Interviewer: What is the target, and where does the binder sit?

Designer: It is a putative secreted protein from Roseateles with a PEP-CTERM sorting signal/MYXO-CTERM domain. The site consists mostly of beta strands, with adjoining loops, and a 65-residue minibinder lays two helices across it. All structures and binding effects here are computed rather than measured.

Interviewer: The target sequence is: MIESGNLKKGGFEKQFGFTVAVEQFYSGYFRTHSKQSHDVLISSAVLTNGTELIALKKSVDEEELAGGRKVSYEVWTLPQTRLSAGDWKLDVMGEDSNSKAIGSFAGSFLPLANAVPEPQSFALAGLALAGALIAHRRRRKQA

The starting binder is: NPPPPLSEYSPDEQSEIMRSFFRKYYKQFLEKNKDKGLSYEEFNRKWEEVLEEKIKEFKRLYLPQ

Co-folded model of the target and the binder:
């Protein structure tokens, strides 16, 4: 689970840890949220376990807000990648340029056997997958 | 002399090494380009090229093999 919470105006550095129980394929993404295009900018998003380093891939998409206004946002994707067992962390750096509107980013990675959806399809379907994965992780951590 | 492999550092040290490295080059990029009037698309494309190069450099320095 990747959730920034409410970002303050200015530079930010966020880190998210997770454990890969057994070597397996993962995929997923996170996306930015803001009321104005480009208010939340990610400068880098990098995964590491201390011996390997994987950079996420950036794309830009557009959504329509209430009232019909369109806003661009960033999608940072982990393509289907085999992750070694162990502790991994994602380091996300960027900036939020607007102090009046709450900016954030959120998403998740999940273990998948074979495939990463197309980026556009991934953006539409990813909210559902992220929600399911978040619920699953919360049940594991309640032990 | 290259620095020790990333794995030899504690988790907190690893995070700081990564943040300091990528923050340094992002700041340098901002300083180099602040007065050029780049559009978002141009800025983004140029930064992506720099970032890709610096990820390779980070791997050479801290992830030998």
């Amino acid at each position: 689970m990747i959730e920034s919470g409410n970002l303050k105006k200015g530079g930010f550095e966020k880190q998210f840890g997770f454990t890969v129980a057994v070597e397996q394929f993962y995929s997923g993404y996170f996306r930015t949220h803001s009321k104005q295009s480009h208010d939340v900018l990610i400068s880098s998003a990098v995964l590491t376990n201390g011996t390997e380093l994987i950079a996420l891939k950036k794309s830009v998409d557009e959504e329509e807000l209430a009232g019909g206004r369109k806003v661009s946002y960033e999608v940072w994707t982990l393509p289907q990648t085999r992750l070694s067992a162990g502790d991994w962390k994602l380091d996300v750096m960027g900036e939020d340029s607007n102090s009046k509107a709450i900016g954030s980013f959120a998403g998740s990675f999940l273990p998948l056997a074979n495939a990463v959806p197309e980026p556009q399809s991934f953006a539409l379907a990813g909210l559902a997958l992220a929600g399911a994965l978040i619920a699953h992780r919360r049940r594991r951590k309640q032990a | 002399n290259p620095p020790p492999p990333l794995s030899e550092y504690s988790p907190d040290e690893q995070s700081e090494i990564m943040r300091s490295f990528f923050r340094k080059y992002y700041k340098q990029f901002l300083e180099k380009n602040k007065d050029k009037g780049l559009s978002y698309e141009e800025f983004n494309r140029k930064w992506e090229e720099v970032l890709e190069e610096k990820i390779k450099e980070f791997k050479r320095l801290y992830l030998p093999q």

What happens with K to Q at binder position 59?

Designer: K59, in the second helix, rests against target L53 and hydrogen-bonds to its backbone. The swap is predicted to be strongly deleterious. No reliable pose emerges, perhaps because the shorter glutamine cannot reproduce lysine's fit.

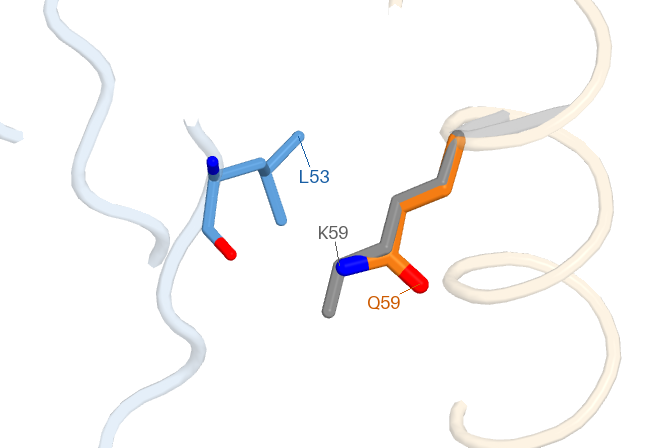
K to Q at position 59 beside target L53, with the old side chain gray, the new one orange and target residues blue. Each close-up shows one of several predicted models, with close polar atoms joined by dashes; the discussion ignores those that don't recur across predictions.

Interviewer: And E to N at position 48?

Designer: E48, also in the second helix, only grazes target K58. Predicted affinity falls sharply, and the binder's placement becomes uncertain. So slight a contact does not explain the loss.

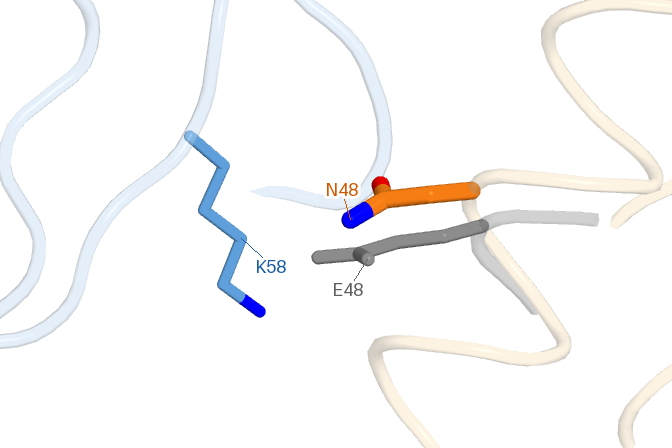
E to N at position 48, near target K58.

Interviewer: What about Y to R at position 40?

Designer: Y40, early in that helix, nestles against target H38, L41 and V60 and hydrogen-bonds to K58 and E74. The calculation heavily disfavors the mutant and finds no dependable pose. Flexible, charged arginine probably cannot replace a flat ring tipped with a hydroxyl.

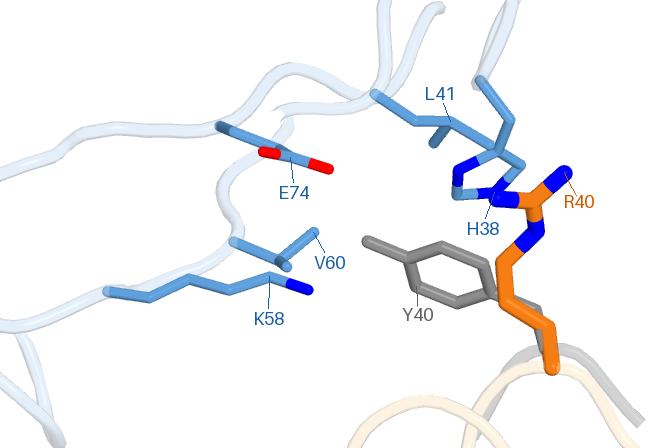
Y to R at position 40, among target H38, L41, K58, V60 and E74.

Interviewer: How does E to R at position 48 fare?

Designer: Replacing the glutamate that brushes target K58 is predicted to be very deleterious, leaving the pose unresolved. Repulsion from K58 could contribute, but would not account for the result with neutral asparagine.

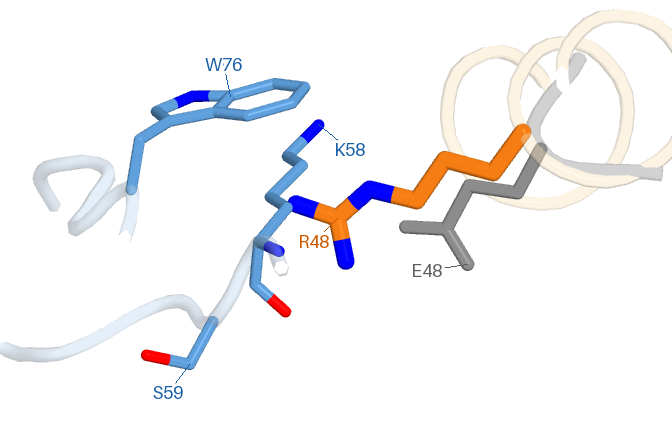
E to R at position 48, with target K58, S59 and W76.

Interviewer: And Y to E at position 40?

Designer: The tyrosine contacts target H38, L41, V60, K58 and E74. With glutamate, predicted affinity falls steeply and no clear binding mode remains. An acid might pair with K58, but presumably covers the nonpolar L41 and V60 poorly.

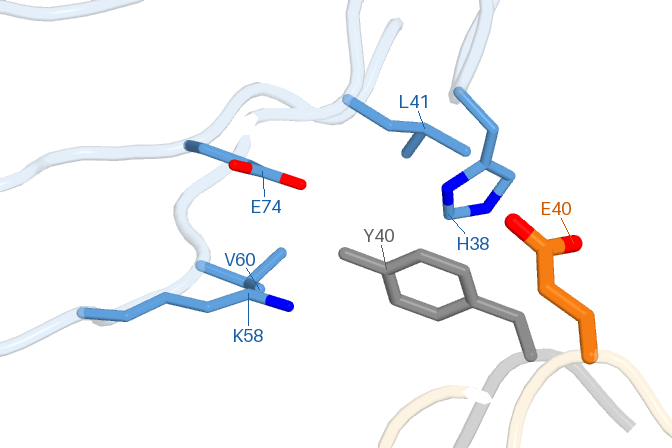
Y to E at position 40, with target H38, L41, K58, V60 and E74.

Interviewer: What does I to L at position 55 do?

Designer: I55, in the second helix, lightly touches target L53 and A55. The swap is predicted to be neutral. Leucine settles against A55, suggesting that a nonpolar side chain of equal size serves about as well. The starting design remains the current lead.

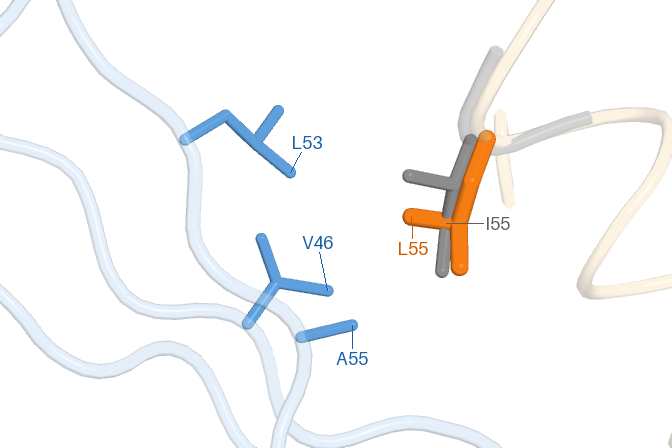
I to L at position 55, near target V46, L53 and A55.

Interviewer: And L to Q at position 51?

Designer: L51, one turn earlier, lies against target S44. The mutant is strongly disfavored by the calculation and cannot be placed with confidence. Burying a polar amide without suitable partners may be the cost.

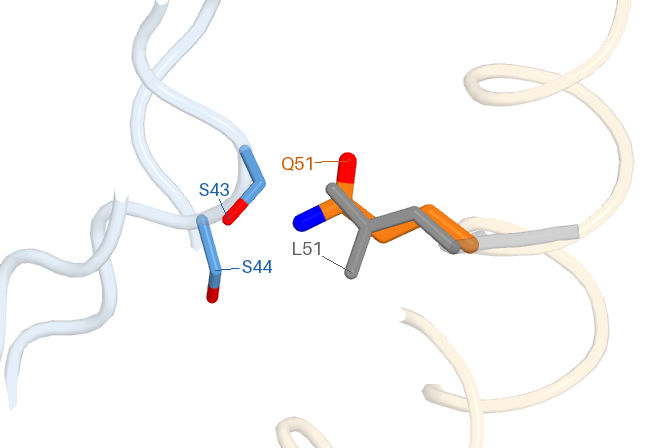
L to Q at position 51, beside target S43 and S44.

Interviewer: What about Y to L at position 40?

Designer: Tyrosine combines packing on target H38, L41 and V60 with hydrogen bonds to K58 and E74. Predicted affinity falls far with leucine, and the pose is uncertain. Hydrophobicity alone seems insufficient without the ring's reach and its hydroxyl.

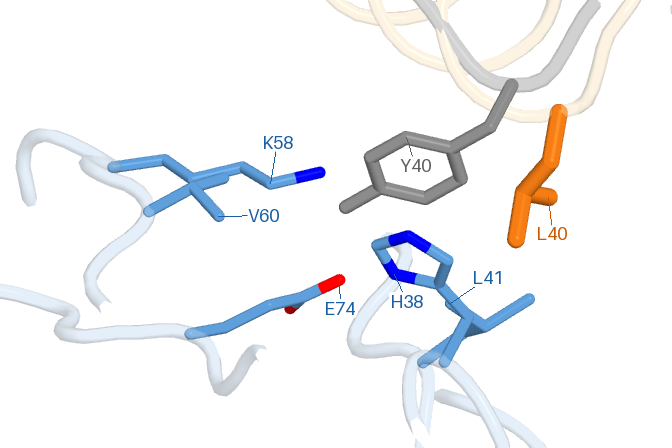
Y to L at position 40, among target H38, L41, K58, V60 and E74.

Interviewer: And Y to P at position 40?

Designer: This removes the same ring from target H38, L41 and V60, along with its hydrogen bonds. It is predicted to be highly deleterious, with no trustworthy pose. Proline is probably too small to span the patch.

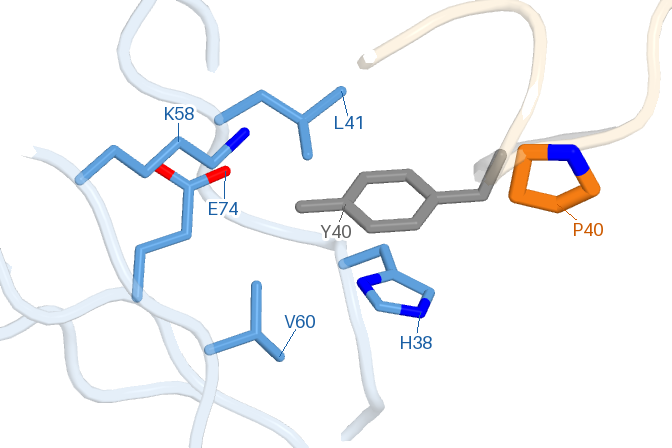
Y to P at position 40, with target H38, L41, K58, V60 and E74.

Interviewer: How about E to P at position 48?

Designer: E48 has just its glancing contact with target K58. Predicted affinity rises, and this mutant becomes the current lead. Proline makes no lasting target contact. Elsewhere, binder R19 gains packing against target D91 and binder F43 against target L41, while binder N44 stops packing against target K58. Since asparagine and arginine also remove the acid, the benefit may come from proline's constrained backbone adjusting the helix.

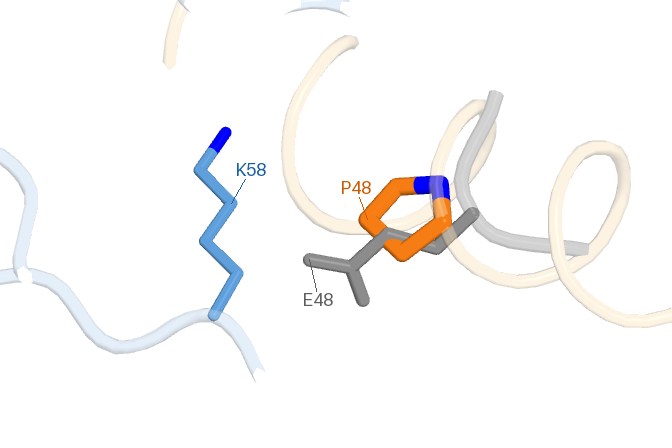
E to P at position 48, near target K58.

Interviewer: With P48 carried forward, what does F to D at position 22 do?

Designer: F22, in the first helix, skims target S44, V46 and M93. The calculation strongly disfavors the swap. Aspartate hydrogen-bonds to target S43 and touches M93, and binder W47 and K54 gain contacts with target S43 and S44, respectively. However, binder R19 loses its packing and salt bridge with target D91, and binder Y26 its packing with target E95. A charge replacing the ring may unsettle its neighbors.

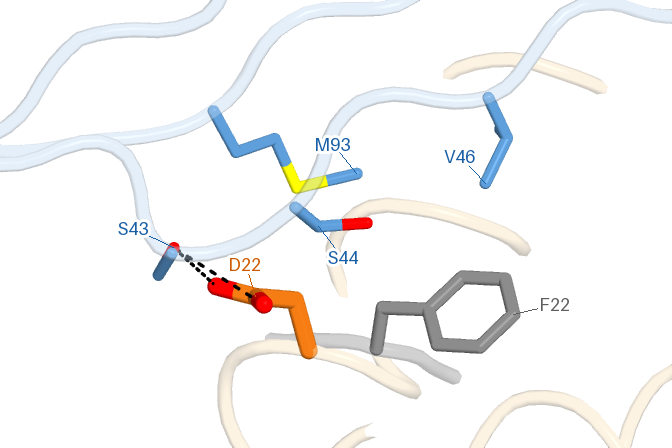
F to D at position 22, with target S43, S44, V46 and M93.

Interviewer: And I to M at position 55?

Designer: In the current lead, I55 sits against target A55. Predicted affinity falls sharply, although methionine reaches target V46, L53 and A55. Binder R23 and W47 also gain packing, but R19 loses its contacts with target D91 and M93. The longer side chain may shift how the helices sit, so added contacts need not mean a better fit.

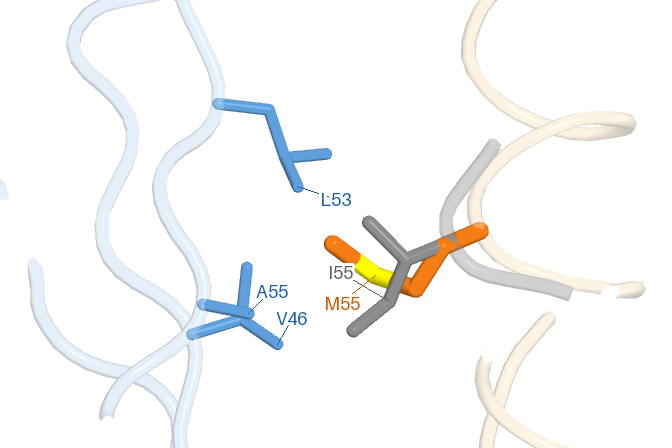
I to M at position 55, near target V46, L53 and A55.

Interviewer: What about R to Y at position 19?

Designer: R19, in the first helix, lies across target E13, D91 and M93, forming salt bridges with both acids. The swap is predicted to be neutral and is not kept. Tyrosine still packs against E13 and M93. Binder F22 and Y26 gain packing, while Y40 and I55 lose some and R23 loses its salt bridge to target E13. These changes may roughly cancel.

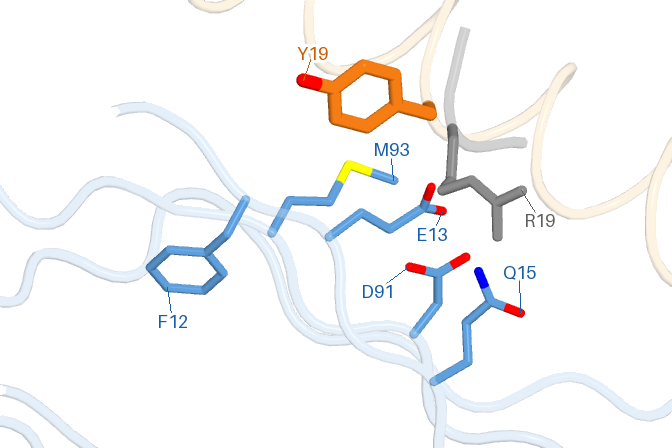
R to Y at position 19, with target F12, E13, Q15, D91 and M93.

Interviewer: And M to V at position 18?

Designer: M18, in the first helix, presses against target T48 and D91. The swap is predicted to be beneficial and joins P48 in the current lead. Valine retains only the D91 contact, and binder R19 gains a hydrogen bond to target Q15. The compact side chain may let its neighbor settle more favorably.

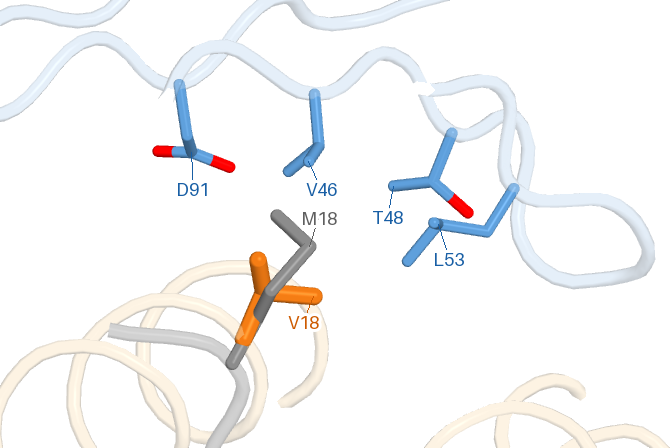
M to V at position 18, near target V46, T48, L53 and D91.

Interviewer: How does Y to D at position 40 fare on this background?

Designer: Y40 still engages target H38, L41, V60, K58 and E74. The mutant is heavily disfavored by the calculation. Aspartate holds no consistent target contact, probably being too short and polar for this patch.

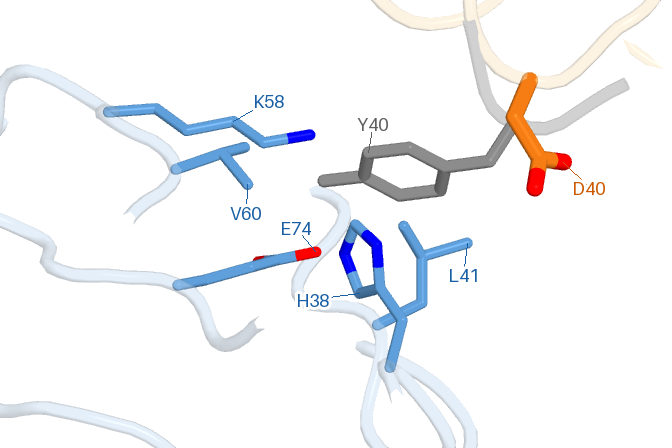
Y to D at position 40, among target H38, L41, K58, V60 and E74.

Interviewer: And R to Y at position 19, now beside V18?

Designer: Here R19 contacts target E13, D91 and M93 and also hydrogen-bonds to Q15. Predicted affinity is about unchanged, so arginine stays. Tyrosine again lies against E13 and M93. Binder S15 gains a hydrogen bond to target K89, while binder R23 loses its salt bridge to target E13. Ring packing may partly offset the lost charge pairs.

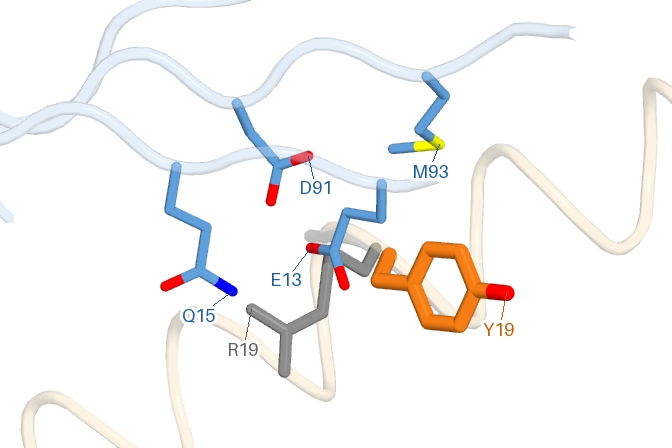
R to Y at position 19, with target E13, Q15, D91 and M93.

Interviewer: What about S to L at position 15?

Designer: Binder S15, in the first helix, hydrogen-bonds to target Q15 and D91. Predicted affinity falls steeply. Leucine leans on target Q15 and K89, and binder R23 gains packing with target M93, but binder R19 loses its contacts with Q15 and M93. Nonpolar bulk likely disrupts this polar network.

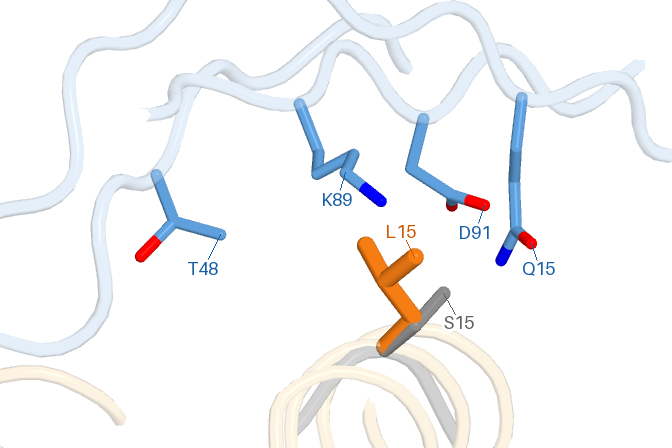
S to L at position 15, near target Q15, T48, K89 and D91.

Interviewer: Which design comes out best overall?

Designer: The one carrying E to P at position 48 and M to V at position 18, with predicted affinity far above the start. Its sequence is: NPPPPLSEYSPDEQSEIVRSFFRKYYKQFLEKNKDKGLSYEEFNRKWPEVLEEKIKEFKRLYLPQ

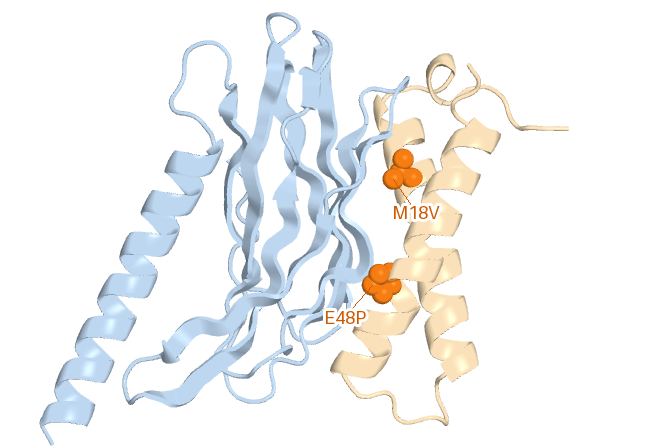
The final complex, with the target pale blue, the binder pale orange and the changed side chains as orange spheres.

Interviewer: What does this target want from a binder?

Designer: The predictions favor tyrosine at binder position 40, pairing ring packing with hydrogen bonds, along with leucine at 51 against target S44 and lysine at 59 against target L53. Position 55 accepts isoleucine or leucine, and 48 prefers proline among the residues tried, apparently indirectly.

In the first helix, they favor small, polar serine at 15, compact valine at 18 and phenylalanine over aspartate at 22, with either arginine or tyrosine at 19. Binder L6, S7, Y26, W47, F58 and L63 also line the modelled interface, though no swap tests them.

The calculation argues against replacing Y40, and against leucine at 15, asparagine or arginine at 48, glutamine at 51 or 59, and methionine at 55.